Q: How does a binder grip a site where small hydrophobic patches lie among charged and polar side chains? The target is a VWFA domain-containing protein from Planctomycetaceae, and the design is a 79-residue helical minibinder.

Target: MTHTDLTDITLVLDRSGSMESVKESTITAFNEFVSSQIEVEGQATMSLVQFDNEYDVLYEAIPIEQVSELTAETFVPRGSTALLDAMGQTIVRTGQRLAAMPEAERPGTVLFVTLTDGAENSSSEYNLHRINEMITEQREKYSWQFLFLAANQDAIATASQFGIGAGQAMTFGASEQGLAGTMSVMKQKVTSMRESRAAGRDMAPISFDETDRKKAMGEPTEKPKRKSRRK

Starting binder: DEIKERLEWTKRQSGWLLKTVRWIKAEGKFDEETYDLLKIYYDFYKEQVNELAALSSDYPEIVEETREILKEVEEELNS

Here is the predicted structure of the unmutated complex.
């Protein structure tokens, strides 16, 4: 029997050069996400991986209340996008860490979140077929939840290639509002899931609905006003 | 200009949606759940282009191009 009140959260965060346009929103939204999770009943651990053409594990499976704030010095967009390598290496690391734990200490919930604003272009170790096999195995055999949050592409098509269901993929606008909306959805979904687990309830995997998708697309809080016919 | 930016964004997203519908159909993965989810994006982009066009008549080319893309999306969703 696993630790049903423990949630293992891994974020595989794109830091490629195109993420510069959402740098401040990413920092703010990540820190707000962590702060919100500290207040939730139950236990959570957080792993943060950042990638461009390089792979950097900032921390792995630390208690959520010990997570350091992300800063302009620790999130510096640059480089290209080795998405498949980042996902593959992180799946392997997470799997090895969990396998080394006694079953009673293993998290009852494993959440693996990928956030990217670009398409794969630099991976050399993992290919699409291997990622699909690995994700499908972890999802089907070990009940890991994989969420795929993507801008500048259709997240459903990309996630389908990885073996991630359409309901677990969400397109976001590559803007401050789109990134902030996406992380607000994640905050709500993860909080709701953790609260249900703490109450002893099983839940279906996280799934994004129409309201969530509108928030992630960056719909403004106020609609633009009508412009005159001439300026 | 905020209206122009929103129109350009809507056009780009509509283009990606068209590619996605076509790709999913070609892969044989076009089921009822996938249709429902793709329809959400279609409806959203259609609403956006119509609202923005009502707010400004300054960008008729972007509006027309976006509507043409969305017409193709609708055809692919329903075929």
């Amino acid at each position: 029997m696993t630790h049903t009140d423990l949630t293992d959260i891994t974020l595989v965060l794109d830091r490629s050069g195109s993420m510069e346009s959402v740098k401040e929103s990413t920092i703010t939204a990540f820190n707000e996400f962590v702060s919100s999770q500290i207040e939730v009943e139950g236990q959570a651990t957080m792993s943060l991986v950042q990638f461009d053409n390089e792979y950097d594990v900032l921390y792995e499976a630390i208690p959520i209340e010990q997570v350091s704030e992300l800063t302009a010095e620790t999130f510096v967009p640059r480089g290209s996008t080795a998405l498949l390598d980042a996902m593959g290496q992180t799946i392997v690391r997470t799997g090895q860490r969990l396998a080394a734990m006694p079953e009673a200490e293993r998290p009852g919930t494993v959440l693996f979140v990928t956030l990217t604003d670009g398409a794969e272009n630099s991976s050399s170790e993992y290919n699409l077929h291997r990622i699909n096999e690995m994700i499908t195995e972890q999802r089907e055999k070990y009940s890991w939840q994989f969420l795929f949050l993507a801008a500048n592409q259709d997240a459903i098509a990309t996630a389908s290639q990885f073996g991630i269901g359409a309901g677990q993929a969400m397109t976001f606008g590559a803007s401050e509002q789109g990134l902030a909306g996406t992380m607000s959805v994640m905050k709500q979904k993860v909080t709701s899931m953790r609260e249900s687990r703490a109450a002893g309830r099983d839940m279906a995997p996280i799934s994004f609905d129409e309201t969530d998708r509108k928030k992630a697309m960056g719909e403004p809080t106020e609609k633009p006003k009508r412009k005159s016919r001439r300026k | 200009d905020e209206i122009k930016e929103r129109l350009e964004w809507t056009k780009r997203q509509s283009g990606w949606l068209l590619k996605t519908v076509r790709w999913i159909k070609a892969e044989g993965k076009f089921d009822e759940e996938t249709y429902d989810l793709l329809k959400i994006y279609y409806d959203f982009y259609k609403e956006q282009v119509n609202e923005l066009a009502a707010l400004s008549s300054d960008y008729p080319e972007i509006v027309e191009e976006t509507r043409e893309i969305l017409k193709e999306v609708e055809e692919e969703l329903n075929s």

A: It has to cover nonpolar surface without leaving polar groups stranded from water or a partner. All structures and outcomes here are computed predictions, not experimental results.

Q: Binder I40, in helix 2, rests against target E210 and R213. Is binding better after I40->W, or not?

A: Not better; predicted binding is about unchanged. The tryptophan also reaches target K214, and binder T20 gains a hydrogen bond to target D154, but these bring no clear benefit. The start remains the running best.

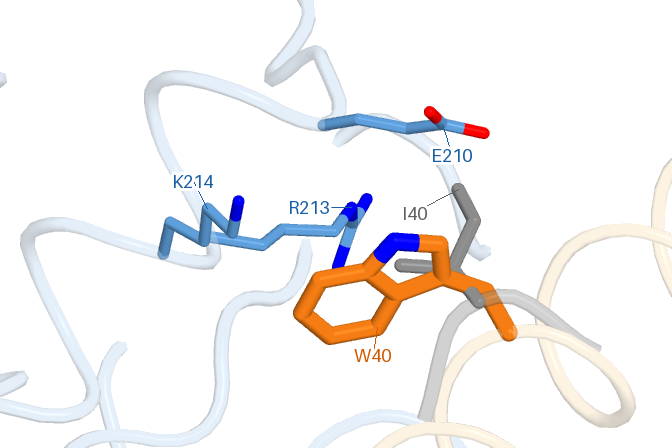
I40->W is shown by target E210, R213 and K214, with the old side chain gray, the new one orange and target residues blue. Here and below, any dashes link polar atoms that lie close in one sampled model; only those that persist from model to model count as bonds in the text.

Q: Binder W16, in helix 1, lies on target N152 and Q153, while E33, in helix 2, grazes target G167. What's the likely effect of W16->T/E33->Y?

A: Likely a loss in binding. The binder cannot be placed reliably, so the new contacts are unknown. Threonine may be too small to replace the broad indole ring, though either mutation could be responsible.

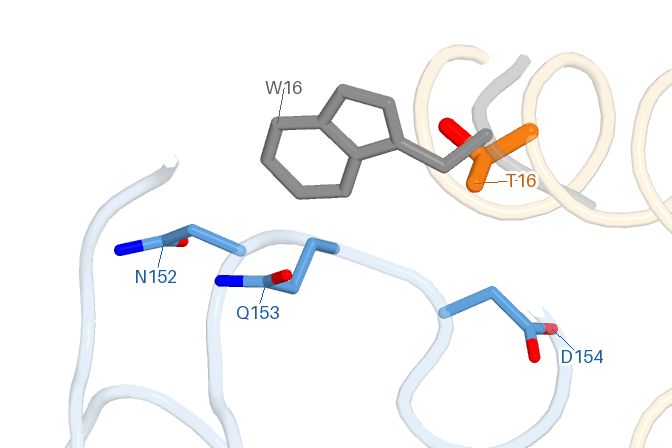
W16->T is shown with target N152, Q153 and D154.

Q: Binder L37, in helix 2, sits against target I156 and A166. How does L37->I affect recognition of the target?

A: Predicted recognition improves greatly, and this becomes the running best. Isoleucine keeps both contacts and adds target R213, while binder T20 hydrogen-bonds to target D154. Since leucine and isoleucine are isomers, shape is the likely explanation: branching nearer the backbone may fit this patch better.

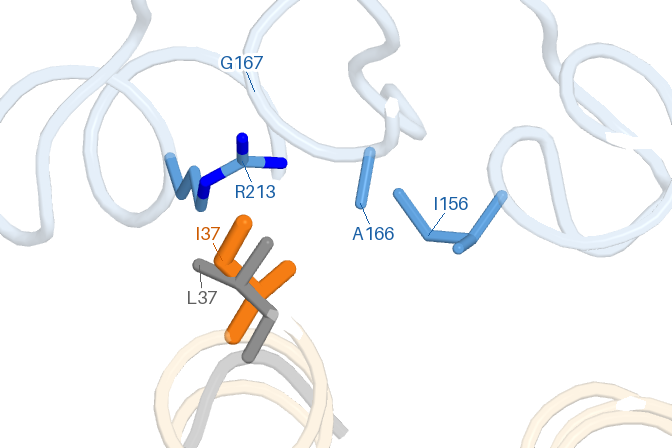
L37->I is shown among target I156, A166, G167 and R213.

Q: With I37 in place, binder I40 still meets target E210 and R213. Is binding better after I40->W on this background?

A: Better, yes, in the prediction, and W40 is carried forward. The ring spans target E210, R213 and K214, plausibly covering the hydrocarbon stems of these charged residues. It makes the same contacts alongside L37, so its value seems to depend on position 37 in a way the contacts don't explain.

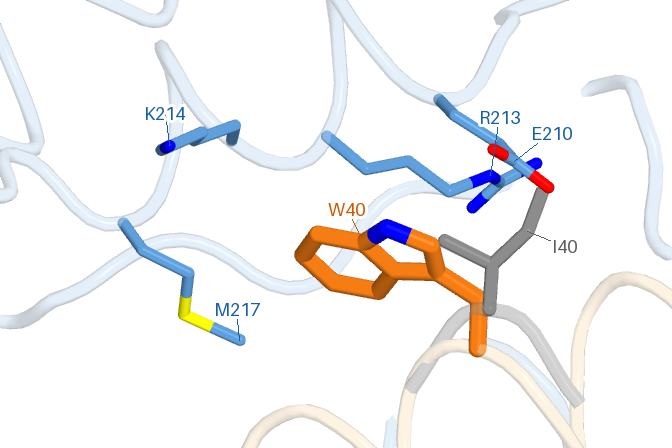
I40->W is shown beside target E210, R213, K214 and M217.

Q: In the running best, binder E51 in helix 2 has no stable target contact. What's the likely effect of E51->F?

A: Likely no real change, so E51 stays. Phenylalanine lies along the target from T221 to P224, but this largely polar stretch may offer an aromatic ring little reward.

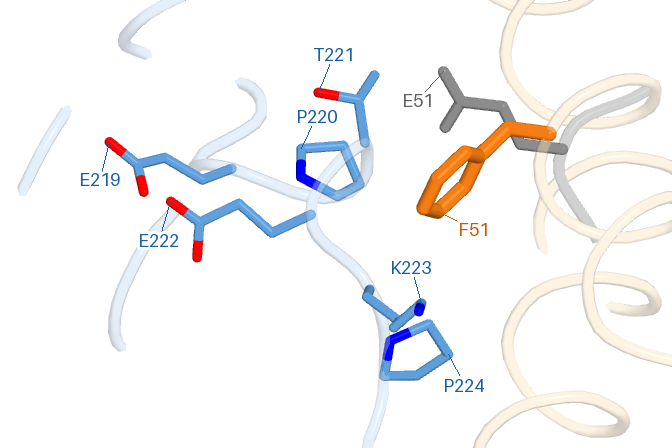
E51->F is shown along target residues E219 to P224.

Q: D1, at the binder's N-terminus, makes no lasting contact with the target. Could you help me understand what D1->V does to recognition?

A: Modelled recognition looks essentially the same, and the mutation is dropped. Valine finds no partner either, as expected away from the interface.

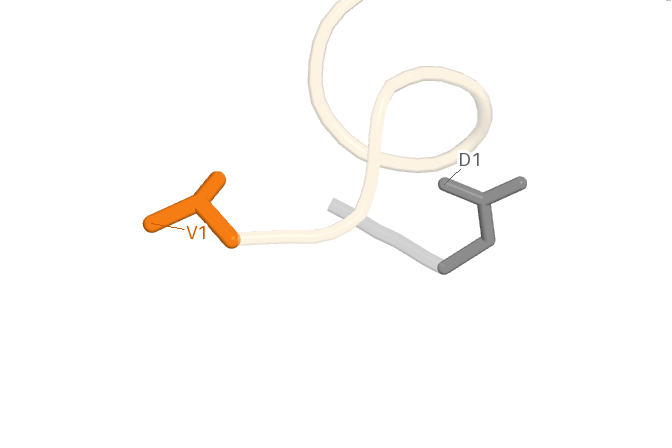
D1->V is shown with the old binder laid onto the new pose and no target residue close enough to draw.

Q: Binder I37 touches target I156, A166 and R213, while binder S56, in a loop, has no regular partner. Is binding better after I37->R/S56->T, or not?

A: It's predicted to be far worse, and no dependable bound arrangement emerges. Arginine would bring a long, positive side chain onto a hydrophobic patch beside target R213. That makes it the likelier cause, although S56->T isn't tested separately.

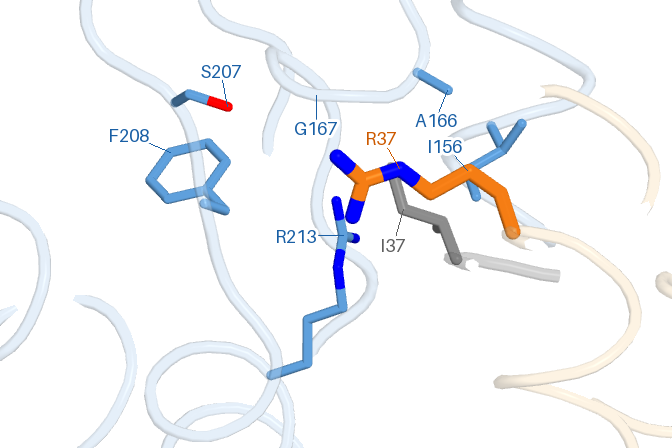
I37->R is shown with target residues including I156, A166, F208 and R213.

Q: Binder I3, in helix 1, doesn't consistently touch the target. What's the likely effect of I3->N?

A: Likely no real change, and I3 is retained. Asparagine doesn't engage the target either, which suggests that polarity here matters little to the interface.

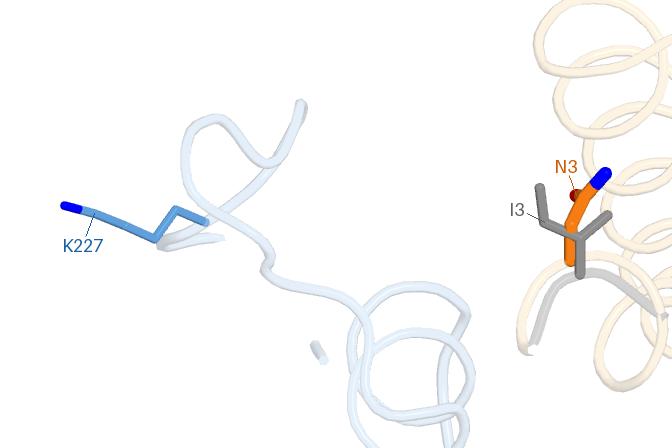
I3->N is shown with target K227.

Q: Take that same binder I3 together with I37, which sits on target I156, A166 and R213. How does I3->M/I37->S affect recognition?

A: Recognition is predicted to suffer. M3 makes no stable contact. S37 hydrogen-bonds to target R213 but gives up the packing against I156 and A166, and binder T20 also loses target I156. The polar bond probably cannot repay the lost hydrophobic contact, though the two mutations aren't separated.

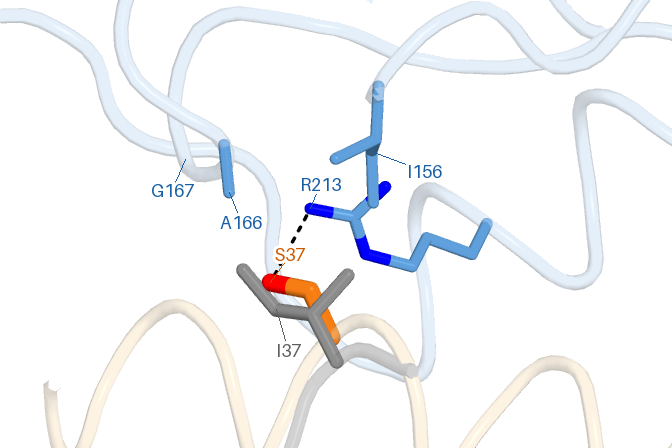
I37->S is shown among target I156, A166, G167 and R213.

Q: Starting again from binder I37 and those same partners, is binding better after I37->V, or not?

A: Not better; it is computed to be about the same, so I37 stays. Valine still reaches target I156, A166 and R213. Both residues are nonpolar and branch at the beta carbon, which suggests that this shape matters more than isoleucine's extra carbon.

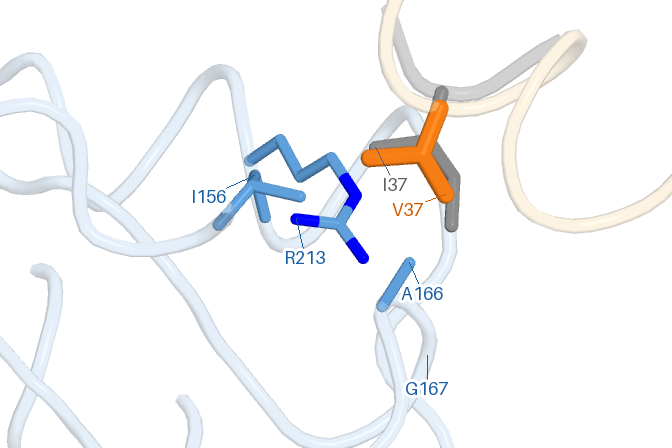
I37->V is shown against target I156, A166, G167 and R213.

Q: Binder L17, in helix 1, only brushes target D154. What's the likely effect of L17->Y?

A: Likely a large loss in binding. Tyrosine still hardly meets D154, but binder I37 and L38 both lose contact with target I156. The bulkier ring may disturb how the binder's helices sit together, so a residue with little direct contact can still matter.

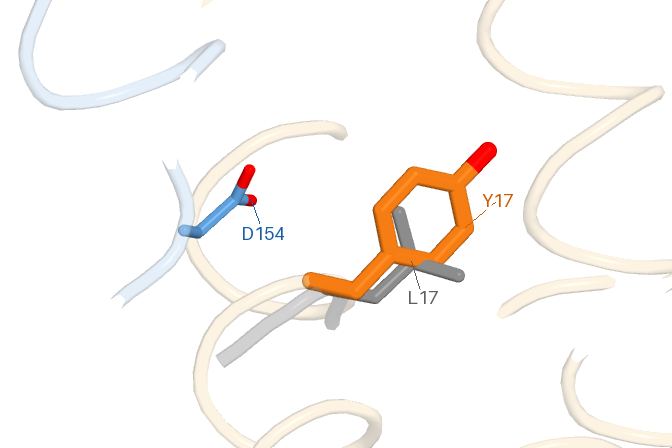
L17->Y is shown near target D154.

Q: Binder R6, in helix 1, has no settled target contact, and I37 meets target I156, A166 and R213. What happens to recognition with R6->I/I37->F?

A: It suffers badly in the prediction. I6 just grazes target P224. F37 keeps isoleucine's partners and adds target G167, but binder T20 loses target I156 and binder T34 loses target A166. An oversized ring may prop the surfaces apart, although R6->I could contribute.

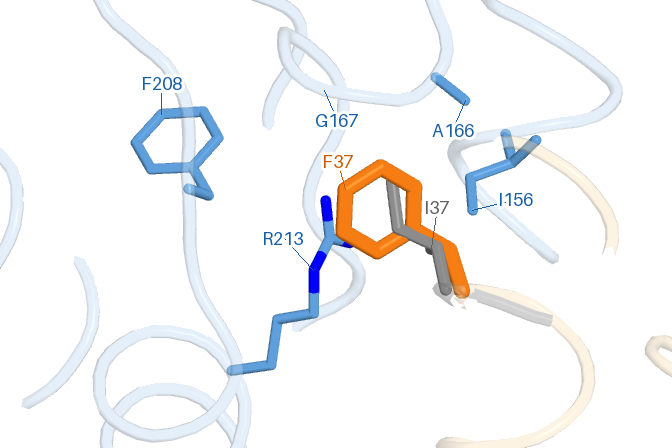
I37->F is shown with target I156, A166, G167, F208 and R213.

Q: Binder T20, in helix 1, hydrogen-bonds to target D154 and nestles against D154, I156 and A157. Is binding better after T20->V, or not?

A: No, predicted binding is far worse. Valine retains only target A157. It is close to threonine in size but has a methyl in place of the hydroxyl, so the likely cost is leaving the D154 carboxylate without its hydrogen-bond donor.

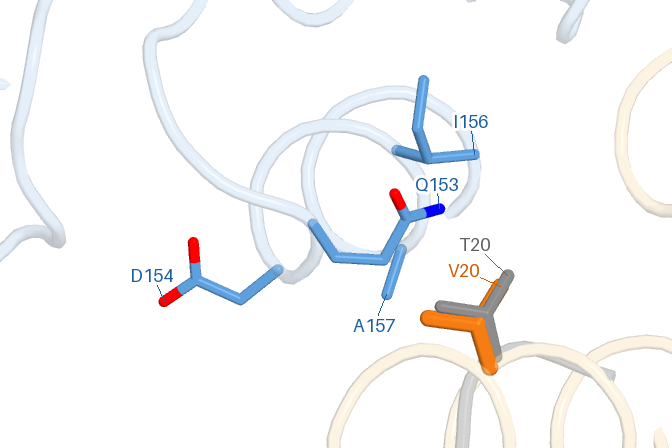
T20->V is shown beside target Q153, D154, I156 and A157.

Q: Binder Q13, in helix 1, lightly touches target Q153 and T171, and W40 covers target E210, R213 and K214. What's the likely effect of Q13->N/W40->F?

A: Likely a loss in binding. The shorter N13 has no stable contact, while F40 keeps tryptophan's partners. A smaller ring may cover them less fully, but the loss can't be assigned to either mutation alone.

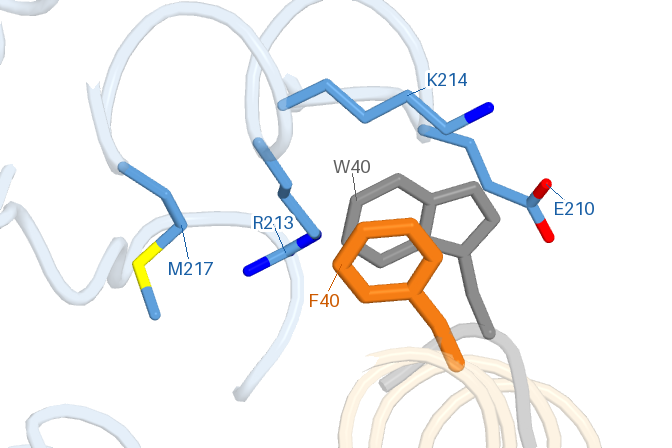
W40->F is shown by target E210, R213, K214 and M217.

Q: Binder I24, in helix 1, scarcely reaches target I156, and T34, in helix 2, rests on target A166. Could you explain the effect of I24->F/T34->V on recognition?

A: Modelled recognition improves, and both mutations join the running best. F24 lies against target I156, A157 and S160, while V34 only skims A166 and binder T20 loses target I156. The ring plausibly fills space that isoleucine leaves open, but no variant isolates its contribution.

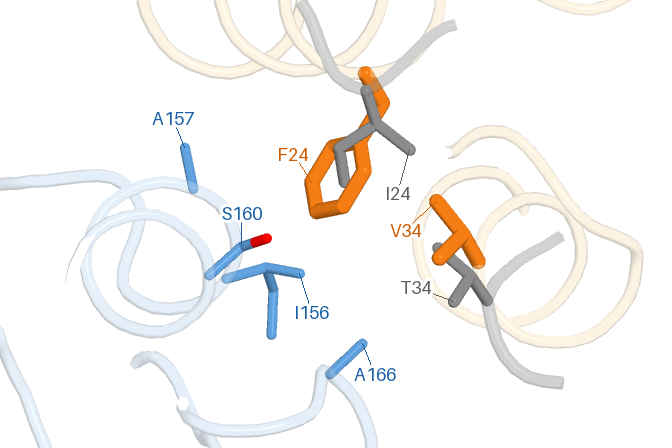
I24->F/T34->V is shown with target I156, A157, S160 and A166.

Q: Binder L55, in helix 2, makes only glancing contact with target R226. Is binding better after L55->E, or not?

A: Not better; expected binding is much the same, and L55 stays. Glutamate could in principle pair with arginine, but it forms no lasting contact, perhaps because both remain exposed to water.

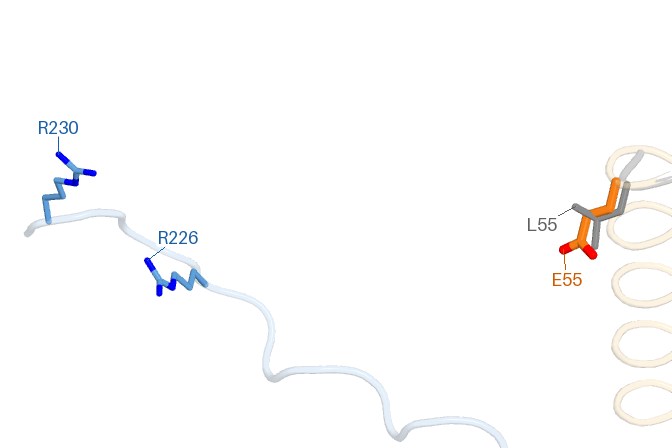
L55->E is shown near target R226 and R230.

Q: Which design comes out best overall?

A: The one carrying I24->F/T34->V/L37->I/I40->W. It is predicted to bind far better than the start, with a confidently modelled interface.

Its sequence is: DEIKERLEWTKRQSGWLLKTVRWFKAEGKFDEEVYDILKWYYDFYKEQVNELAALSSDYPEIVEETREILKEVEEELNS

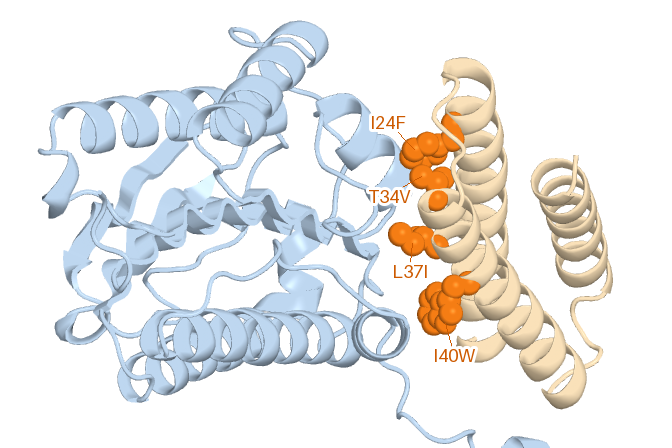
The whole final complex is shown with the target pale blue, the binder pale orange and the side chains that differ from the start as orange spheres.

Q: So what does this target want from a binder?

A: The predictions favor a compact, beta-branched hydrophobic residue, isoleucine or valine, at binder position 37, against target I156, A166 and R213. They favor threonine at 20, offering its hydroxyl to target D154, and, once I37 is present, tryptophan at 40 across target E210, R213 and K214. Binder F24 and V34 are favored as a pair, with the ring over target I156, A157 and S160.

Other binder aromatics complete the modelled interface, though none is varied alone. W16 covers target N152 and Q153, and W23 covers target S160 and Q161. Binder W9, Y41, F44 and Y45 gather around target M217, and Y41 also hydrogen-bonds to target R213 and the backbone of T171.

The predictions disfavor tyrosine at binder position 17 and removing the hydroxyl at 20. On the weaker evidence of paired mutations, they also disfavor arginine, serine or phenylalanine at 37, and smaller replacements for W16 or W40. The mutations at peripheral positions 1, 3, 51 and 55 make little predicted difference on their own, even where they add contacts.